User: What surface does this nanobody cover on its target, a YCII-related domain-containing protein from Streptomyces spiralis?

Target: MWYLVELEYIPDKFAPVRPDHRNYLVGLTREGKLGFAGRFDDDSGGVFLYGPGTEQELQTLMDNDPYILEGVVARRTVRPFVPGVAFGLLPEDHYE

Starting nanobody: EVQLVESGGGLVQAGGSLRLSCVASGIIDLDSEHAWYRQPPGNERDWVATISRGRTYYADSVKGRFTVSRDNAKNTLYLQMNSLEPEDTATYYCWDDDSAIWGQGTLVTVSS

Predicted complex (target, then binder):
Amino acid sequence: MWYLVELEYIPDKFAPVRPDHRNYLVGLTREGKLGFAGRFDDDSGGVFLYGPGTEQELQTLMDNDPYILEGVVARRTVRPFVPGVAFGLLPEDHYE
Amino acid sequence: EVQLVESGGGLVQAGGSLRLSCVASGIIDLDSEHAWYRQPPGNERDWVATISRGRTYYADSVKGRFTVSRDNAKNTLYLQMNSLEPEDTATYYCWDDDSAIWGQGTLVTVSS
Repeated sequence: MWYLVELEYIPDKFAPVRPDHRNYLVGLTREGKLGFAGRFDDDSGGVFLYGPGTEQELQTLMDNDPYILEGVVARRTVRPFVPGVAFGLLPEDHYE
Repeated sequence: EVQLVESGGGLVQAGGSLRLSCVASGIIDLDSEHAWYRQPPGNERDWVATISRGRTYYADSVKGRFTVSRDNAKNTLYLQMNSLEPEDTATYYCWDDDSAIWGQGTLVTVSS
């Protein structure tokens, strides 16, 4: 199962944690556990496609996110998601 | 490949001002988040300031004294440091979120 997650950030708390959060997400993508991650253009939050995996694995992955650990997240929503049509959001060498 | 090179560090008296530069080589995303961190001697790296799409964020210890900015035409991130205090003594690093790359650092020493 895939899960679409939206996080809302507490203002001014996300900035100091961003490098650790970024590195965590890149790791998950390389492990095949995260389909994409992005942020809203006003810095208010982000959207994440976790999977494929179980709901228990999802909870573990979210609980280990530096934004969750450091109290950056004001609210989160989680919805089971069926991926459809997608193209690359960024060039493949963007992370190399 | 992106590389980040900081410059502008040096020795300055308390109350003085200094401007740090971070020049990016290669192609960088202008919408990427950029930040300054500092590592005081014998201590862990601390967040200083962030600029994200024109929005700026500051650690409480530097708010009102430091200003982060970016010149997109020059691919350069700046940190203007005013009213410097001895506690600002550190190696200052820049960070590019998109590439997840740190610069090599520039040393700032503030004498009393």

Reply: It covers a helical stretch of the target from F14 to R22, the strand residue R39, and loop residues including D12, the acidic D41 to D43, and H94. Numbering is sequential along each chain, not an antibody scheme. All structures and binding effects here are computed, and none is measured.

User: With the starting nanobody as the baseline, what do T50I and S99D do? In CDR2, T50 rests against target A15, while S99 in CDR3 grazes target R22.

Reply: The predicted loss is large, and the mutant has no reliable pose. A bulkier isoleucine might crowd A15, but the two changes cannot be separated.

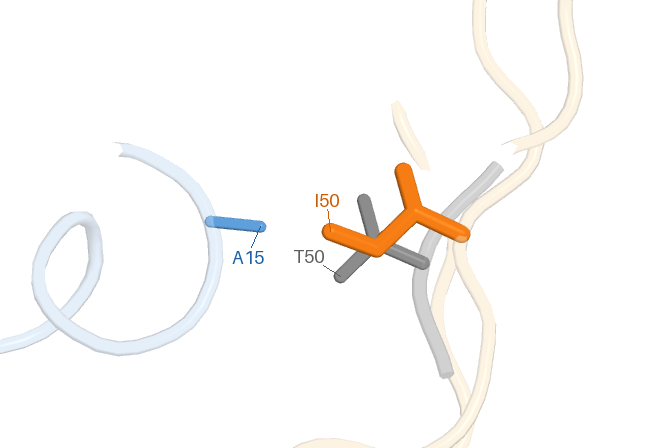
T50I beside target A15, with the old side chain gray, the new one orange and target residues blue. The close-ups each come from a single predicted structure, whose polar contacts are dashed; the text follows the consensus of the predictions, so the two can differ.

User: What about R55N? This CDR2 arginine hydrogen-bonds to the backbone of target D41 and lies against D42.

Reply: Predicted binding is essentially unchanged. N55 hydrogen-bonds to target D43 instead, and binder D97 gains a salt bridge to target R39, so the exchange seems even. The baseline keeps R55.

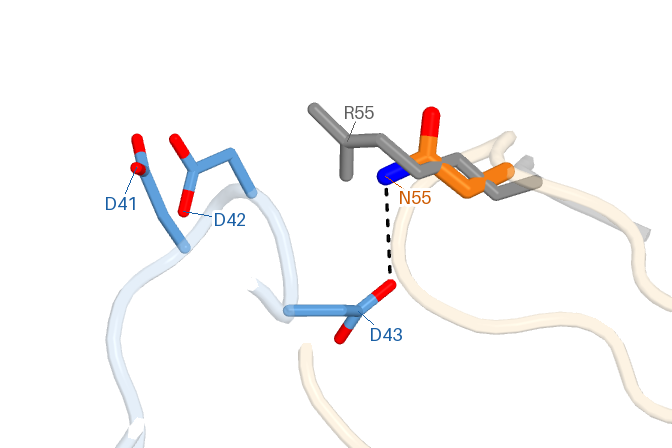
R55N with target D41, D42 and D43.

User: And S52W with D97Q? S52 in CDR2 hydrogen-bonds to target R39 and D43. D97 in CDR3 touches target R18 and R22, with a salt bridge to the first and a backbone hydrogen bond to the second.

Reply: The predicted effect is negative. W52 lies against target R39, D41 and D43 without the serine's hydrogen bonds. Q97 keeps the backbone bond and hydrogen-bonds to R39, but cannot form a salt bridge. Either sacrifice could matter, despite new salt bridges from binder E33.

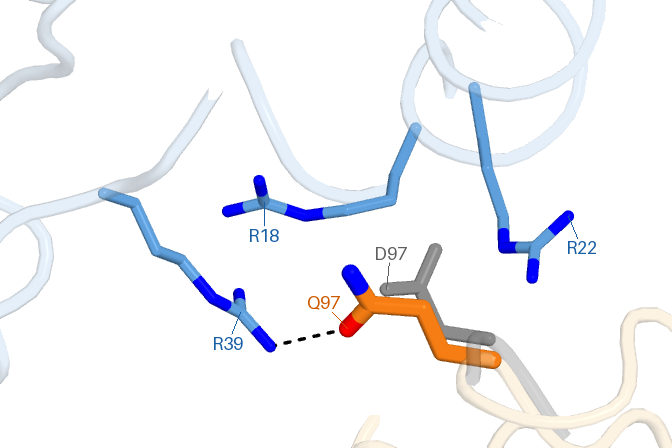
D97Q with target R18, R22 and R39.

User: Suppose that serine changes through S52D, together with D98Y. In CDR3, D98 bonds through its backbone to target R22, and touches and hydrogen-bonds to target H94.

Reply: That brings a large predicted loss, with no dependable pose. An aspartate beside target D43 could be repelled, though the bulky tyrosine may also contribute.

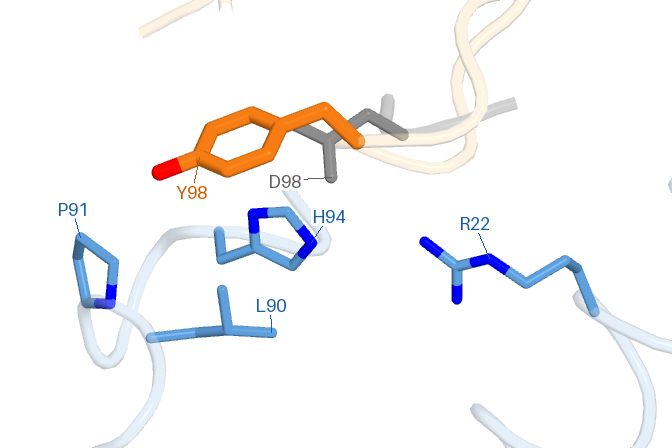
D98Y with target R22, L90, P91 and H94.

User: G54 in CDR2 has no consistent contact with the target. How does G54R fare?

Reply: It gives a predicted gain and becomes the baseline. R54 lies along target D41 and D42 and forms a salt bridge with D41, so positive charge probably suits this acidic loop. Binder E33 also pairs with target R39, which loses its hydrogen bonds to binder D31 and S52.

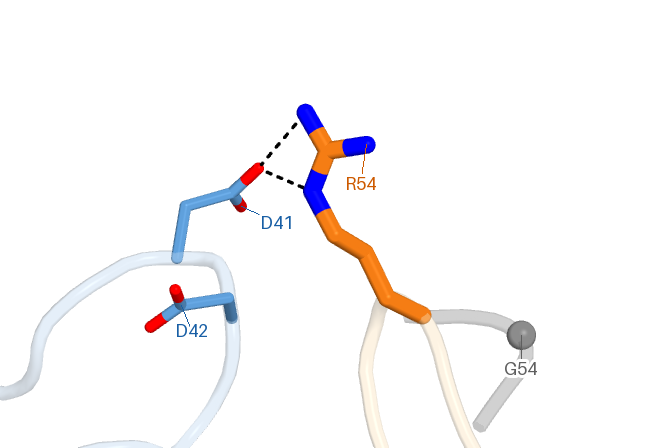
G54R with target D41 and D42, the old binder laid onto the new pose.

User: What if R55N is now combined with A100D? Here R55 only brushes target D42 and D43, and A100 in CDR3 touches target R22.

Reply: The predicted effect is positive, and both changes enter the baseline. N55 hydrogen-bonds to target D43 and the backbone of D42, while D100 adds a salt bridge to R22. Either could help, since R55N alone was neutral only before G54R.

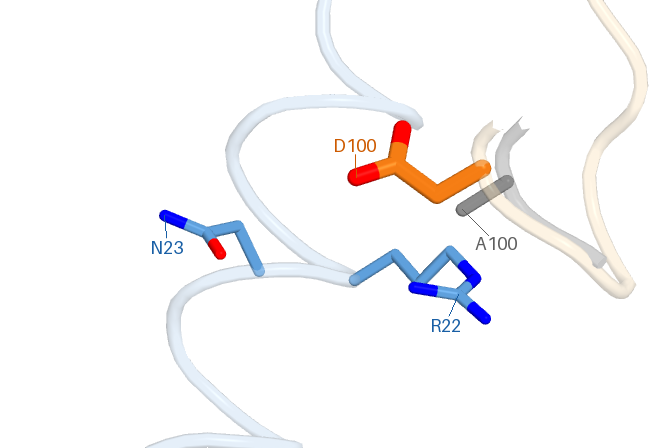
A100D with target R22 and N23.

User: Y57 in CDR2 sits against target F14, A15 and D43, and hydrogen-bonds to D43. What happens with Y57G?

Reply: A large loss is predicted. Glycine makes no lasting contact, which suggests that the tyrosine's ring and hydroxyl are valuable links to the target's helix and acidic loop.

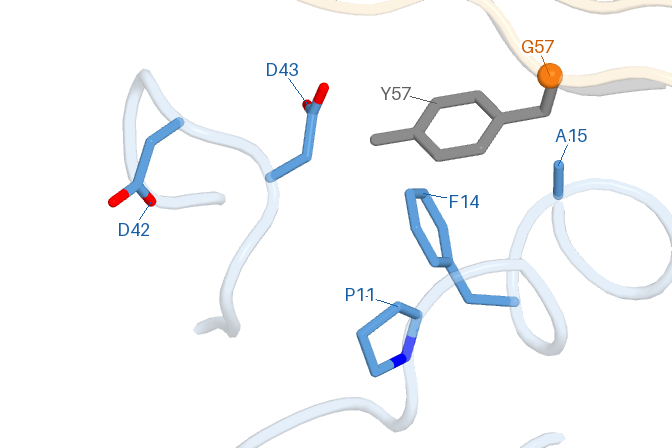
Y57G with target P11, F14, A15, D42 and D43.

User: How about D98E? The aspartate touches target H94, and its backbone bonds to target R22.

Reply: The prediction hardly moves, so D98 stays. Glutamate keeps the backbone bond but leaves H94, implying that this side-chain contact adds little.

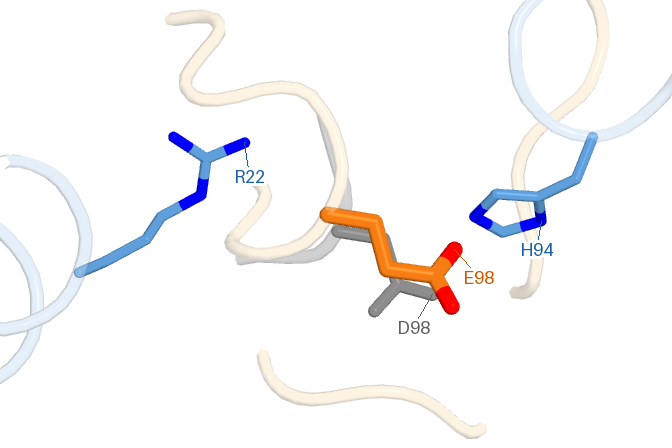
D98E with target R22 and H94.

User: S52 now hydrogen-bonds only to target D43. What does S52T do?

Reply: Its predicted effect is neutral, and serine stays. Threonine preserves the hydroxyl bond and fits against D43, though binder N55 loses its bond to target D42 and binder D100 its salt bridge. Either small hydroxyl side chain appears to serve.

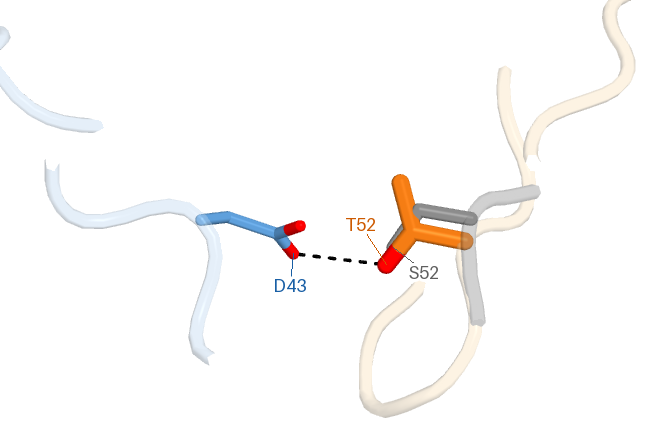
S52T with target D43.

User: What of D97G with S99E? D97 forms salt bridges with target R18 and R39 and a backbone bond to R22, which S99 only skims.

Reply: This mutant shows a predicted loss. G97 retains just the backbone bond, and E99 still scarcely reaches R22. Binder E33 and D98 pick up salt bridges to R18 and R39, but perhaps replace D97 poorly. Neither change is isolated.

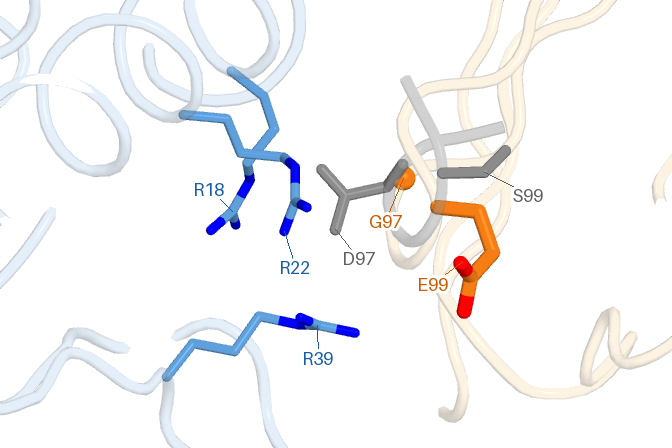
D97G and S99E with target R18, R22 and R39.

User: And S99N alone, at that same glancing contact with target R22?

Reply: No real difference is predicted. Asparagine stays just as peripheral, and the baseline keeps serine.

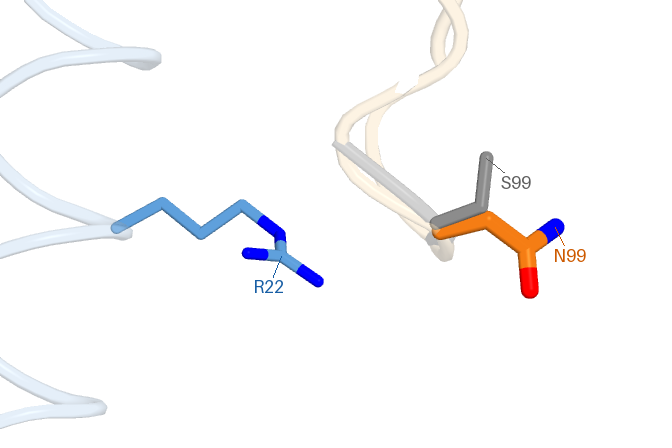
S99N with target R22.

User: How do E33L and D100V fare? E33 in CDR1 forms a salt bridge with target R39 but sits near the like-charged target D43. D100 touches target R22 and pairs with its charge.

Reply: Together they yield a predicted gain and make the new baseline. L33 packs against target F14, and V100 stays against R22, which now also touches binder W95 and forms a salt bridge with binder D97. Relieved repulsion and added nonpolar contact may outweigh the two surrendered salt bridges, though credit belongs to the pair.

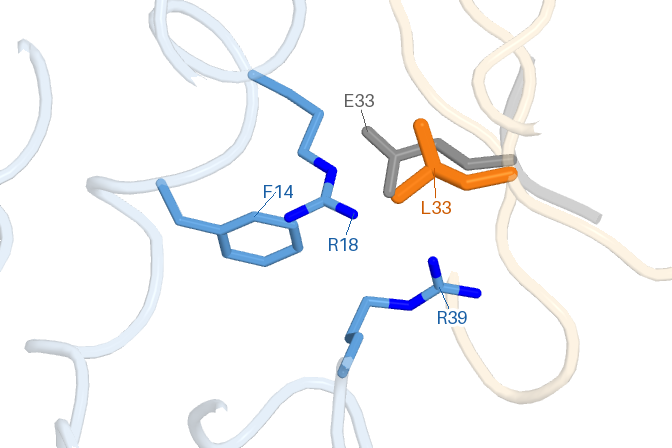
E33L with target F14, R18 and R39.

User: What about Y57T, given the tyrosine's contacts with target F14, A15 and D43?

Reply: The effect is predicted to be negative. Threonine only grazes target D12, while binder T50 loses target A15 and binder W95 loses target R18. Like glycine, it seems too short to replace the ring, even with a hydroxyl.

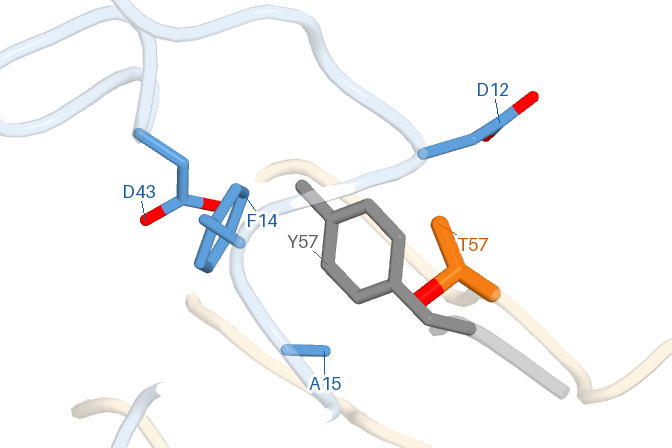
Y57T with target D12, F14, A15 and D43.

User: R53 in CDR2 forms a salt bridge with target D41. What does R53G do?

Reply: It produces a predicted loss. G53 has no stable contact, and neighbouring R54 also lets go of target D41 and D42. Removing one arginine and adding flexibility may unsettle the loop that presents both.

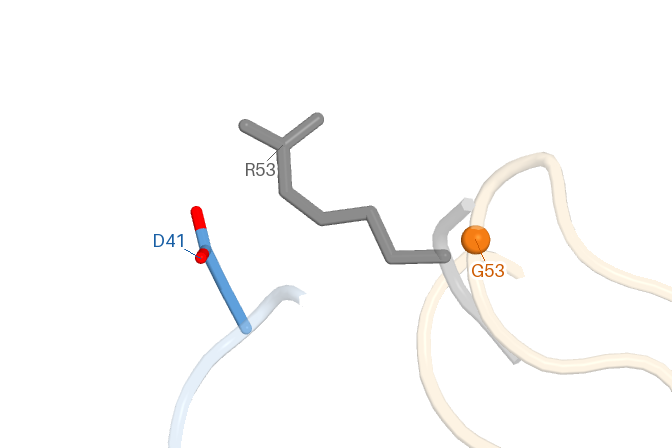
R53G with target D41.

User: Consider Y57P with D97G. Y57 spans target F14, A15 and D43, and D97 now forms salt bridges with target R18, R22 and R39.

Reply: The predicted loss is large, and no trustworthy pose emerges. The mutant removes side chains from two well-connected positions, and proline may also distort CDR2. Their shares are unknown.

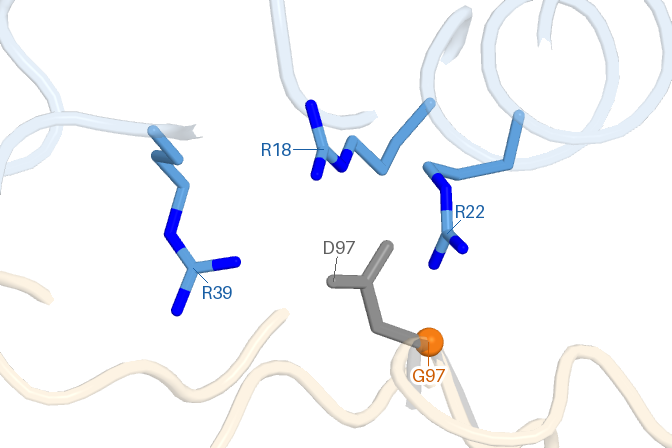
D97G with target R18, R22 and R39, the mutant laid onto the earlier design's pose.

User: And L33V with S99Y? L33 touches target F14, and S99 lies at the fringe of target H94 and Y95.

Reply: Predicted binding stays level, and neither change is kept. V33 contacts target R39 instead of F14, and Y99 settles against H94. Both may be tolerated, or their effects may cancel.

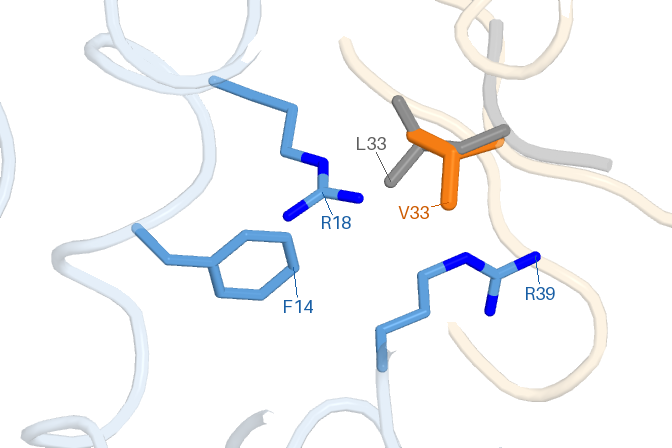
L33V with target F14, R18 and R39.

User: What comes of D97Q with V100E? D97 pairs with the three target arginines, and V100 rests on one of them, R22.

Reply: The predicted effect is strongly negative, with the pose left uncertain. Glutamine lacks the charge for those salt bridges, and an acid at position 100 apparently cannot compensate, or causes trouble of its own.

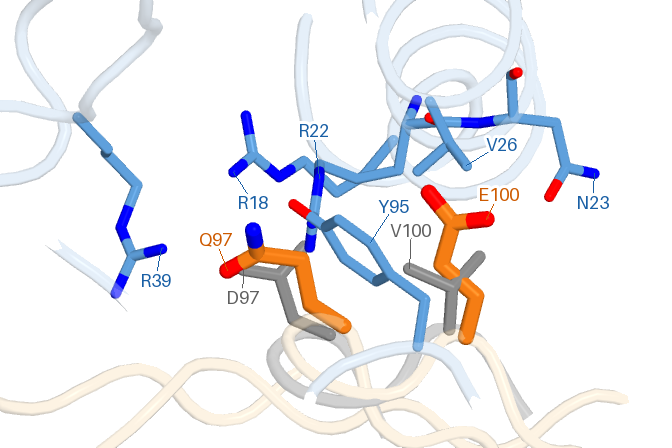
D97Q and V100E with target R18, R22, N23, V26, R39 and Y95, the mutant laid onto the earlier design's pose.

User: W95 in CDR3 lies across target R18, P19 and R22. What about W95A?

Reply: That change carries a large predicted loss. Alanine makes no persistent contact, binder Y37 loses its bond to target P16, and binder D97 loses its R18 salt bridge and R22 backbone bond. The broad ring probably both covers the helix and positions its neighbours.

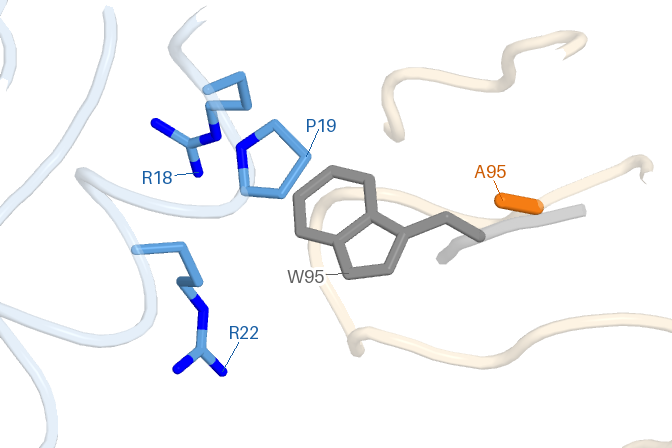
W95A with target R18, P19 and R22.

User: And D98N? Here D98 touches target H94 and bonds to it through the backbone.

Reply: The predicted effect is negligible, so D98 remains. Asparagine leaves H94 and just brushes target R22, again suggesting that the H94 contact is dispensable.

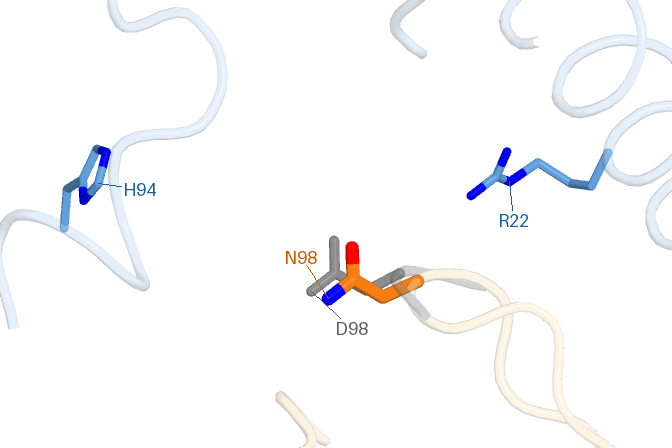
D98N with target R22 and H94.

User: Which design comes out best overall, and what does this target want?

Reply: The best carries E33L, G54R, R55N and A100V, the last by way of aspartate. It shows a large predicted gain over the start, with a confidently modelled interface.

Its sequence: EVQLVESGGGLVQAGGSLRLSCVASGIIDLDSLHAWYRQPPGNERDWVATISRRNTYYADSVKGRFTVSRDNAKNTLYLQMNSLEPEDTATYYCWDDDSVIWGQGTLVTVSS

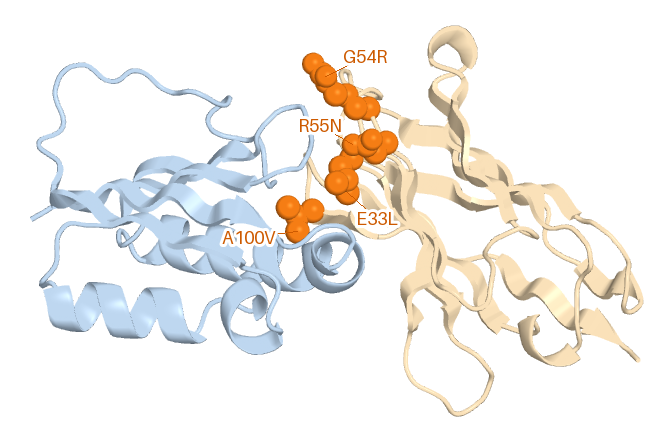
The whole final complex, with the target pale blue, the binder pale orange and side chains that differ from the start as orange spheres.

The predictions favor two large aromatics on the binder: W95 across target R18, P19 and R22, and Y57 across target F14, A15 and D43. Binder T50 and the framework residues Y37, W47 and W102 also cover the helix, though none is varied alone.

They also favor matching charge locally. Binder R53 and R54 pair with target D41, while a small hydroxyl side chain at position 52 and asparagine at 55 hydrogen-bond to target D43. Binder D97 meets the target's arginine cluster, and every mutant replacing it shows a predicted loss, although each includes a second change. More salt bridges are not always better, since nonpolar L33 and V100 are jointly preferred to acids. Binder positions 98 and 99 accept modest substitutions.

The predictions argue against shrinking W95 or Y57 and against removing R53. With less certainty, they also discourage neutralizing D97 or placing a bulky or acidic side chain at binder position 52.